# Editing a minibinder against an Actinomycetes protein

The starting design is an 80-residue minibinder that lays its strands against those of an unannotated protein from an Actinomycetes bacterium. The target sequence may be a single domain of that protein.

Target: MQRLAEHAVTSIGSQLDAGAAAFQLFDSWAGNLTVDEYRQHVLPFSTFVFEQLANTHPHARGIHFGLGCDHLLELMQQAGATVIGLDWRTSIADARKRLGADTVIQGNLNPELVLGDVATAITGTDQVLADNAGNPAHIFNLGHGVQPATNPDVLAAIVHHVHERTAQ

Starting design: HRGIYVSLSGEDGRGLTILHPSSNSKVYVAFEVDEDDVEAFEEQVEALIKIARSEADDDDLDVIDAMEAAARAVIERMRQ

Structure prediction before any mutation:
Amino acid sequence: MQRLAEHAVTSIGSQLDAGAAAFQLFDSWAGNLTVDEYRQHVLPFSTFVFEQLANTHPHARGIHFGLGCDHLLELMQQAGATVIGLDWRTSIADARKRLGADTVIQGNLNPELVLGDVATAITGTDQVLADNAGNPAHIFNLGHGVQPATNPDVLAAIVHHVHERTAQ
Amino acid sequence: HRGIYVSLSGEDGRGLTILHPSSNSKVYVAFEVDEDDVEAFEEQVEALIKIARSEADDDDLDVIDAMEAAARAVIERMRQ
Repeated sequence: MQRLAEHAVTSIGSQLDAGAAAFQLFDSWAGNLTVDEYRQHVLPFSTFVFEQLANTHPHARGIHFGLGCDHLLELMQQAGATVIGLDWRTSIADARKRLGADTVIQGNLNPELVLGDVATAITGTDQVLADNAGNPAHIFNLGHGVQPATNPDVLAAIVHHVHERTAQ
Repeated sequence: HRGIYVSLSGEDGRGLTILHPSSNSKVYVAFEVDEDDVEAFEEQVEALIKIARSEADDDDLDVIDAMEAAARAVIERMRQ
């Protein structure tokens, strides 16, 4: 645990030194843990990573994301993340009620909606933007990493649509 | 304004988040690539970088170049 956390800090730090403005601690399995298991086994690791990087790279934004982690969001915020990533099953509005109205949220379009046609993806995109209710503390993303079968033209359409709908 | 958005994700630090910058947008768009297969990872990263270049202003091109360089470093590490 501790040695893995130190390795993660070193690796992330070198990428931030190379110019990255943010980092993300992504966890594909923590959602299978209870609150008590996460607190005991994962939270010390995540807290160490976020604390060390906040000391060495105070301008970098730290994102914490995990699949199926709706029940863990408060602990993920407690770890020191400045951005909370949501999968598609957690409402952005509900997350802010739990975590605070000013919480920076990343997410959370259902990745299945981008495997089909553009119209389906754009409809889903508008639903996410509506759930976010125009809050500027939002990084639009899928609620999961991009799947190999995803058509890049659909992703391009999403990017363009979000930029148009949120233009200043 | 906007920095380079490169993330380490996944349990072994292989994941990469590609930021799609626009100086004229309230909401940032980001997509993540987290594939164990290096050829699939590279293919998705290249597609997302291409999208980012197509959406970027001239002022963002240095950010895109830095993201591409960081992505290549991650890919090289995956291949050892």

All structures and binding outcomes here are computed rather than measured. Target residues are labelled as such, and all others belong to the binder.

The binder's third strand pairs with the backbone at target F140 and V146, while V27, V29 and F31 rest on a largely hydrophobic surface. Its first strand lies beside target A20 to Q24, a loop follows the target's C-terminal end, and its first helix leans on the helix bearing target L155 and V159. Each candidate is built from the best design so far, called the template, and compared with it.

## P21D, A30E and L48F

Loop residue P21 grazes target H163, and L48 in the first helix brushes target L155. The backbone of A30, in the third strand, hydrogen-bonds to target F140 and N141.

The edits greatly weaken predicted binding and are dropped. No reliable pose emerges. A charge beside the paired strands may be costly to bury, but any of the edits could be responsible.

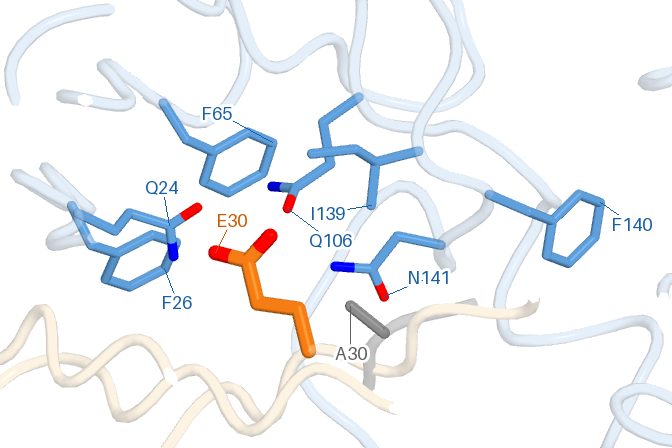
A30E overlaid on the template's pose near target F140 and N141, with the old side chain gray, the new one orange and target residues blue. These views use one predicted model apiece and draw its polar contacts as dashes; only those that persist from model to model count as bonds in the text.

## E11R, L48K and R77N

Loop residue E11 hydrogen-bonds to target S28 and W29, close to the like charge of target D27. L48 skims target L155, and R77 in the second helix hydrogen-bonds to target S11.

With these edits, the binder ends up binding far worse in the prediction, so the template stays. Arginine might seem to suit a nearby aspartate, but without a dependable pose the contacts explain nothing.

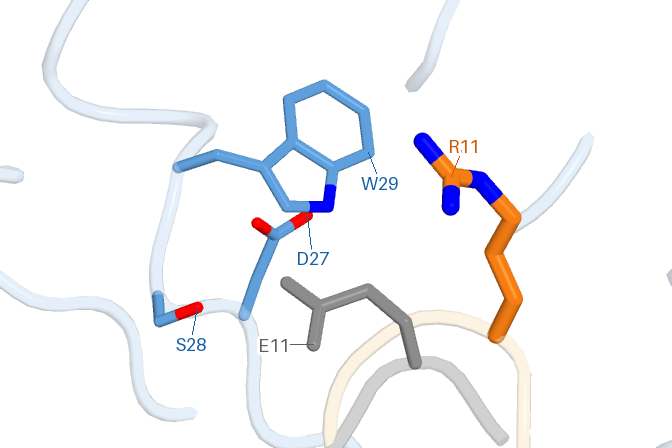
E11R beside target D27, S28 and W29.

## Y5V and F31Q

Y5, in the first strand, lightly touches target A21. F31 nestles among target L142, V146, L155, I158 and V159.

Here the pair sharply lowers predicted binding and is discarded. The binder has no convincing placement, probably because polar glutamine is a poor substitute for an aromatic ring in a hydrophobic pocket, though Y5V may contribute.

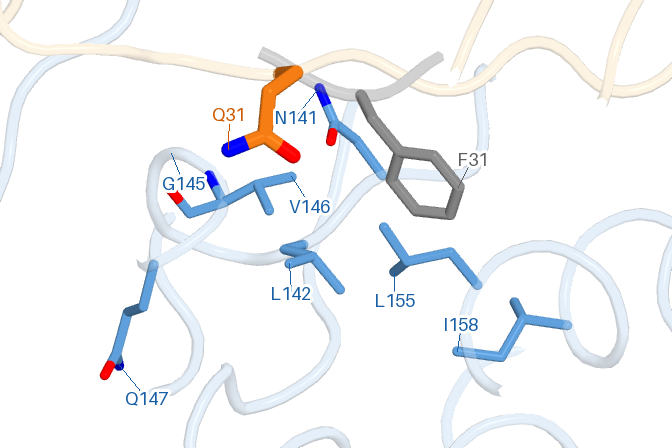
F31Q overlaid on the template's pose among target L142, V146, L155 and I158.

## V6Q, K26Q and V29Y

V6, in the first strand, rests on target A20. Loop residue K26 pairs its backbone with target T166 and touches target Q168. V29 sits against target F140, V159 and V162.

Put simply, this binder is expected to stick far less tightly, and the template stands. No trustworthy pose is found. Tyrosine may be too large for the space valine fills, although its effect is not isolated.

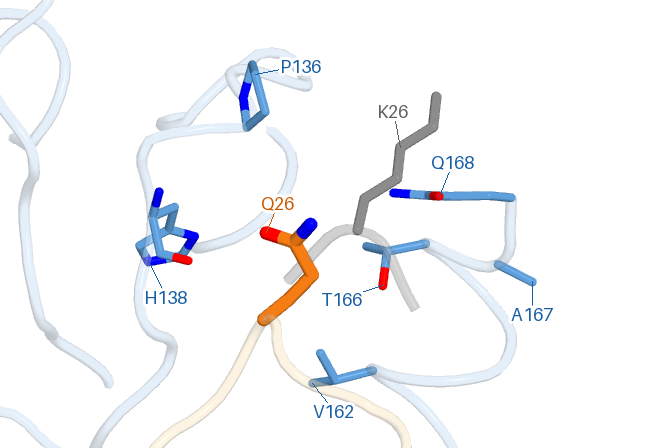
K26Q overlaid on the template's pose near target T166 and Q168.

## E11A, S25A and Y28R

E11 bonds to target S28 and W29 beside acidic target D27. Loop residue S25 touches target H163 and hydrogen-bonds to target T166. Y28, in the third strand, pairs with target F140.

This candidate is predicted to be a better binder and becomes the template. A11 has no lasting contact, A25 keeps only target H163, and R28 preserves the pairing, while V6 gains a backbone bond to target Q24. Relief of charge repulsion may outweigh the lost hydrogen bonds, but the credit belongs to the set.

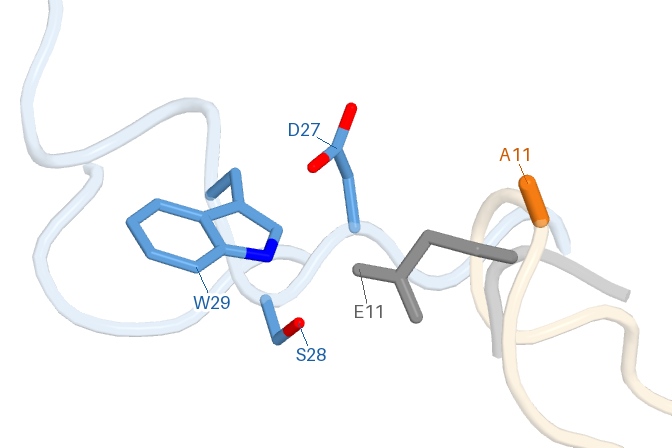
E11A beside target D27, S28 and W29.

## A25F, E35K and I51V

A25 lies against target H163, and loop residue E35 against target P148. I51, in the first helix, covers target L155, A156 and V159.

The combination severely weakens modelled binding and is set aside. The pose becomes uncertain, so crowding at position 25, charge reversal at 35 and thinner packing at 51 all remain possible causes.

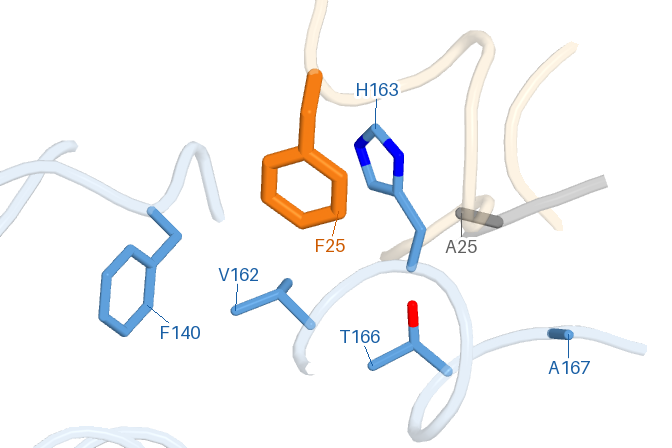
A25F overlaid on the template's pose near target H163 and T166.

## I4G and E32T

I4, just before the first strand, skims target A20 to A22. E32, in the third strand, hydrogen-bonds to target Q24 and pairs with the backbone of target V146.

As for this pair, the binder ends up with better predicted binding, and both edits carry forward. G4 has no stable contact. T32 keeps the pairing and bonds to target N141, while T17 picks up target Q24. A short, neutral residue that favors strands may fit position 32 better, though glycine's flexibility could also help.

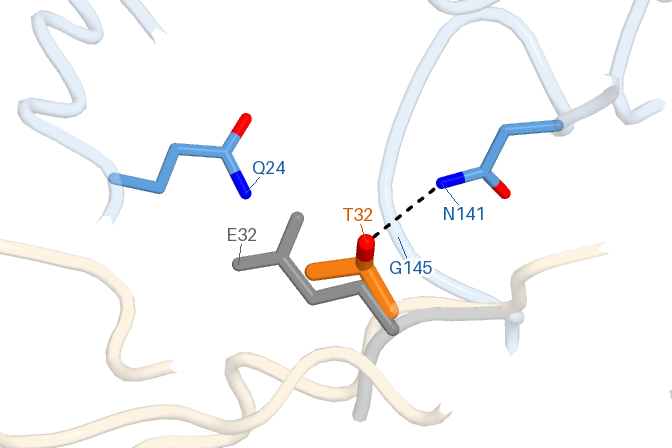
E32T near target Q24, N141 and G145.

## L19A and V29A

L19, in the second strand, just reaches target I139. V29 contacts target F140, V159 and V162, and its backbone bonds to target H163.

Here the trimming lowers computed binding, so neither edit is kept. A19 has no persistent contact, A29 no longer reaches target F140, and T17 loses its bond to target Q24. Alanine probably leaves hydrophobic space unfilled.

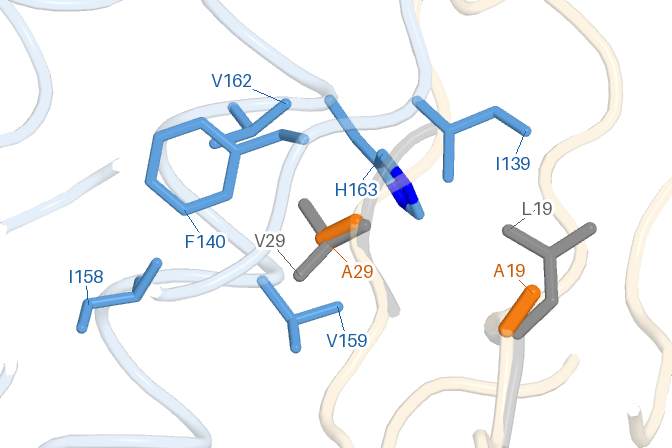
V29A and L19A near target I139, F140, V159 and V162.

## V27A and V29T

V27, just before the third strand, sits against target H138, F140, V162 and T166. V29 shares that surface and extends to target V159.

In short, the edits are predicted to make the binder stick much less tightly, and they are rejected. A27 retains only target T166. T29 touches target V159 and hydrogen-bonds to target H163. Neither reaches target F140 or V162, suggesting that this patch needs nonpolar bulk.

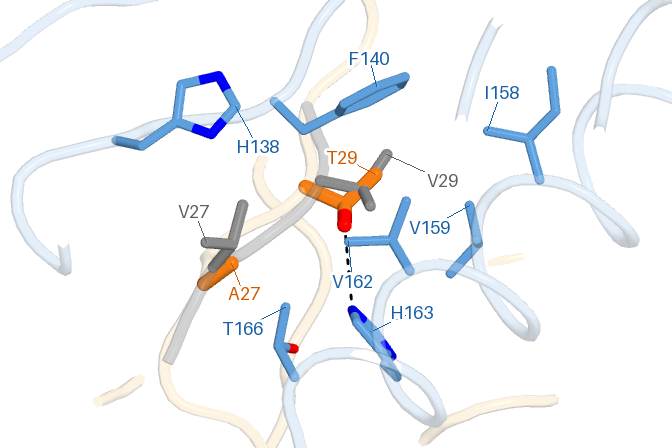
V27A and V29T near target H138, F140, V162 and T166.

## K26M and F31H

K26 holds target T166 through its backbone and leans on target Q168. F31 occupies the pocket around target L142 and I158.

The prediction is a far poorer binder than the template, which is retained. There is no credible pose. Histidine keeps a ring but is smaller and more polar, so, as with glutamine, a mismatch with the pocket is plausible. K26M cannot be cleared, however.

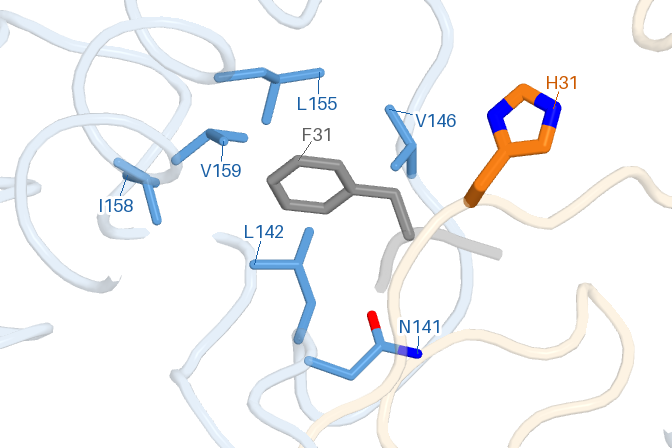
F31H overlaid on the template's pose among target L142, V146, L155 and I158.

## Y5N and Q44Y

Y5 now lies on target A21 and A22. Q44, in the first helix, hydrogen-bonds to the backbone of target V146 and Q147.

The pair weakens predicted binding and is left behind. N5 bonds to the backbone of target A21, and Y44 rests on target V146 without glutamine's hydrogen bonds. Lost packing at position 5 or an awkward ring at 44 could account for the decline.

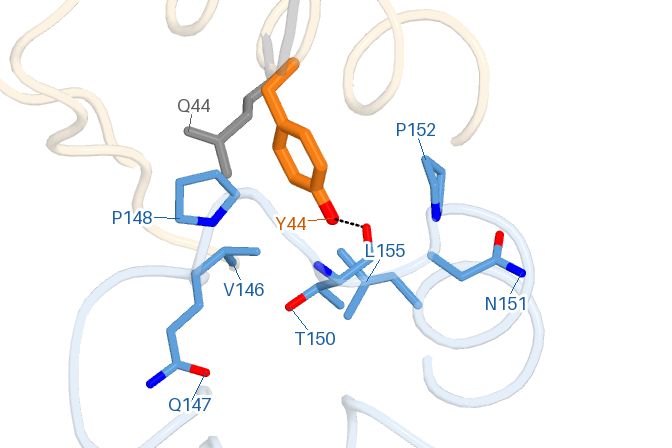
Q44Y beside target V146, Q147 and P148.

## V6F, T17R and V29A

V6 pairs with the backbone of target A21, T17 in the second strand bonds to target Q24, and V29 meets target F140, V159 and V162.

As for these edits, modelled binding ends up far worse, leaving the template unchanged. F6 only grazes target A22, R17 reaches target I63 and Q106, and A29 loses target F140 and V162. The drop exceeds that of the earlier V29A candidate, so disturbed first-strand pairing may add to the cost.

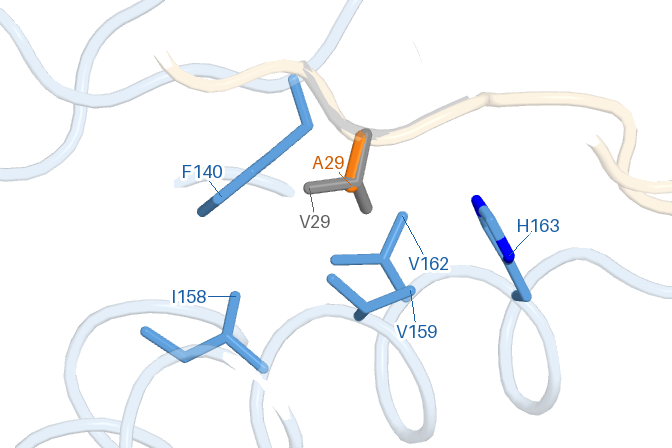
V29A near target F140, V159 and V162.

## S9T, N24H and A25S

S9, in the first strand, brushes target Q24. In the loop, N24 pairs with the backbone of target Q168, and A25 touches target H163.

Here the edits keep predicted binding about steady and are not adopted. T9 bonds to target Q24 and touches target F26, while H24 and S25 preserve the loop's contacts. Losses elsewhere, including Y5 against target A22, may offset the gains.

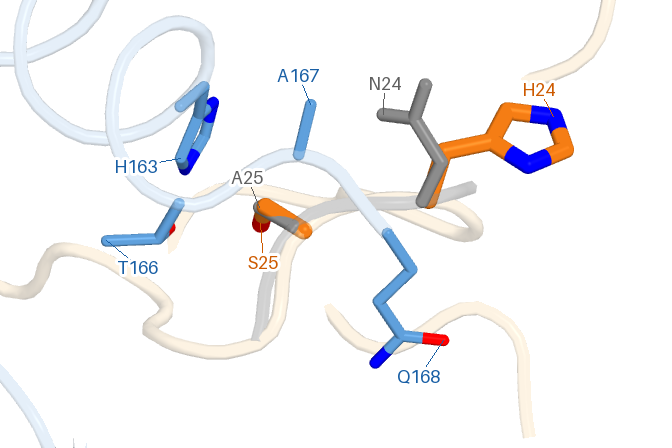
A25S and N24H near target H163 and Q168.

## S7D, N24M and A25S

S7, in the first strand, rests on target A22. N24 and A25 meet target Q168 and H163, respectively.

Put simply, this candidate is expected to hold the target far less tightly, and it is dropped. D7 bonds to the backbone of target Q24. M24 and S25 keep their contacts, but K26 and V29 lose backbone bonds to target T166 and H163. Since A25S was tolerated in the previous set, suspicion falls on N24M or on aspartate's charge in fairly nonpolar surroundings.

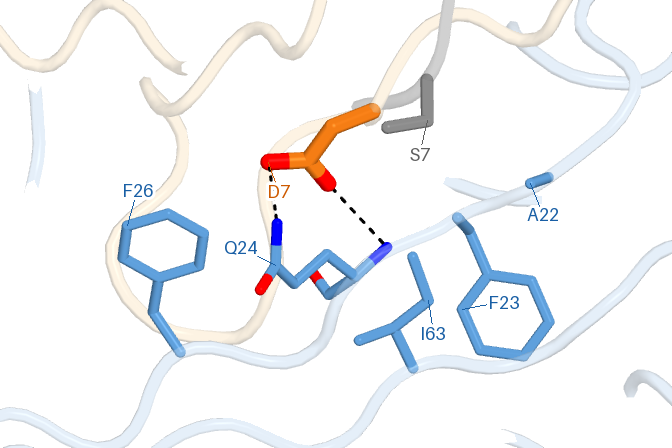
S7D near target A22, F23 and Q24.

## L8I, E35Q and R77K

L8, in the first strand, touches target I12 and Q15 and pairs with target A22 and Q24. E35 rests on target P148, and R77 scarcely reaches target Q15.

The modelled result is a much poorer binder, so the template holds. No reliable pose is available to explain why such conservative edits cost so much. Isoleucine's branching near the backbone is one possibility.

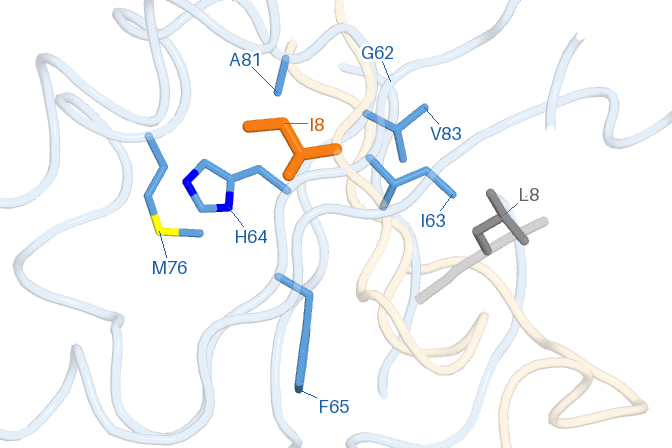
L8I overlaid on the template's pose, with target I63, H64 and F65.

## H20F, Q44M and A69R

Loop residue H20 contacts target V159, and Q44 bonds to the backbone of target V146 and Q147. A69, in the second helix, has no regular target contact.

The set improves predicted binding and becomes the template. F20 stays on target V159, M44 trades hydrogen bonds for packing against target V146 and P148, and R69 remains uninvolved. Nonpolar side chains plausibly suit these surfaces, and flexible methionine may settle in better than tyrosine did, though no edit is tested alone.

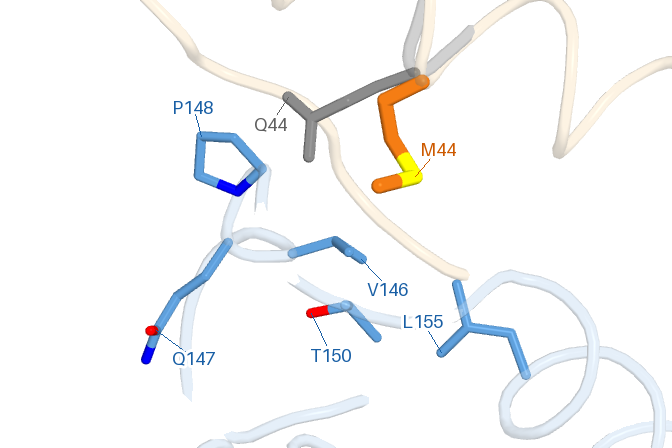
Q44M beside target V146, Q147 and P148.

## S7Q and S22R

S7 sits against target A22, and loop residue S22 against target H163.

With this pair, the binder is predicted to bind about as well as before, and the template stays. Q7 hydrogen-bonds to target Q15 and pairs with target A22 and Q24, while R22 keeps its contact. Losses elsewhere, such as M44 against target P148, may cancel the gains.

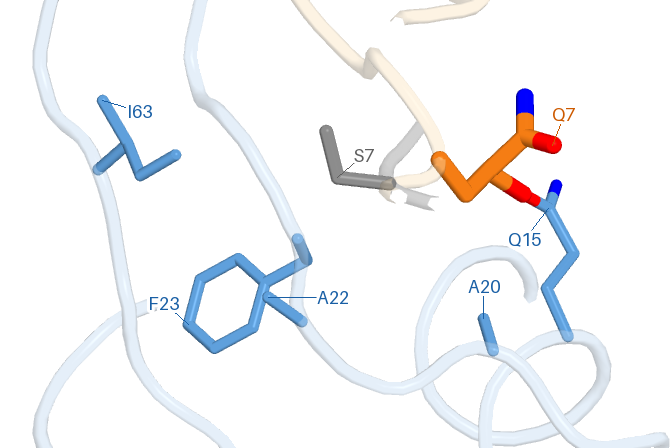
S7Q near target Q15, A22 and F23.

## S9P, G10S and N24T

S9 and the backbone of neighboring loop residue G10 hydrogen-bond to target Q24. N24 touches target A167 and pairs with target Q168.

Here computed binding stays roughly level, and the edits are not carried forward. P9 and S10 give up their bonds, T24 keeps its pairing, and A30 gains a backbone bond to target N141. The bonds at this end of the first strand appear dispensable.

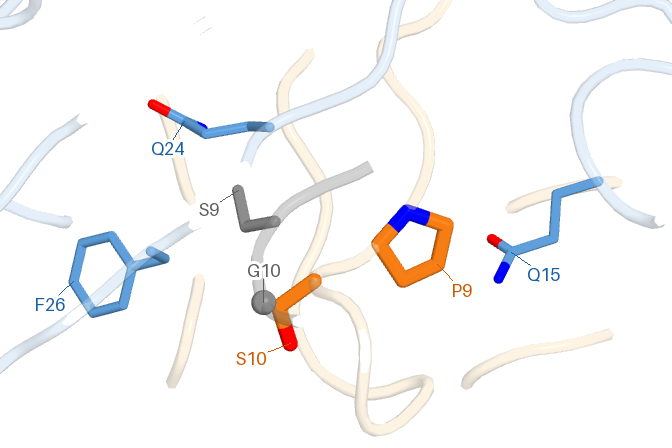
S9P and G10S near target Q15, Q24 and F26.

## What this target wants

The best design carries I4G, E11A, H20F, S25A, Y28R, E32T, Q44M and A69R. It is predicted to bind far better than the start, with a confidently modelled interface.

Final design: HRGGYVSLSGADGRGLTILFPSSNAKVRVAFTVDEDDVEAFEEMVEALIKIARSEADDDDLDVIDAMERAARAVIERMRQ

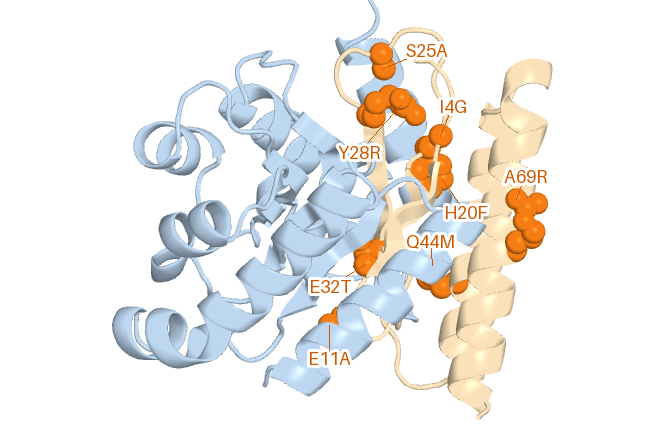
The final complex, with the target pale blue, the binder pale orange and side chains that differ from the start as orange spheres.

The predictions favor a third strand paired with target F140 and V146, supported by valines at binder positions 27 and 29 and phenylalanine at 31. Every candidate that alters those residues fares worse, although each carries several edits. The first strand also appears to matter, so Y5, V6 and L8 are worth preserving.

Around this core, the favored combinations put phenylalanine at 20 against target V159, methionine at 44 against target V146 and P148, threonine at 32 beside target N141, and a small neutral residue at 11. Positions 9, 10, 22 and 24 tolerate some variation, and an added hydrogen bond does not reliably help.

The predictions argue against shrinking the core side chains or making them polar and, more tentatively, against acids at 7 or 30 and large rings at 25 or 29.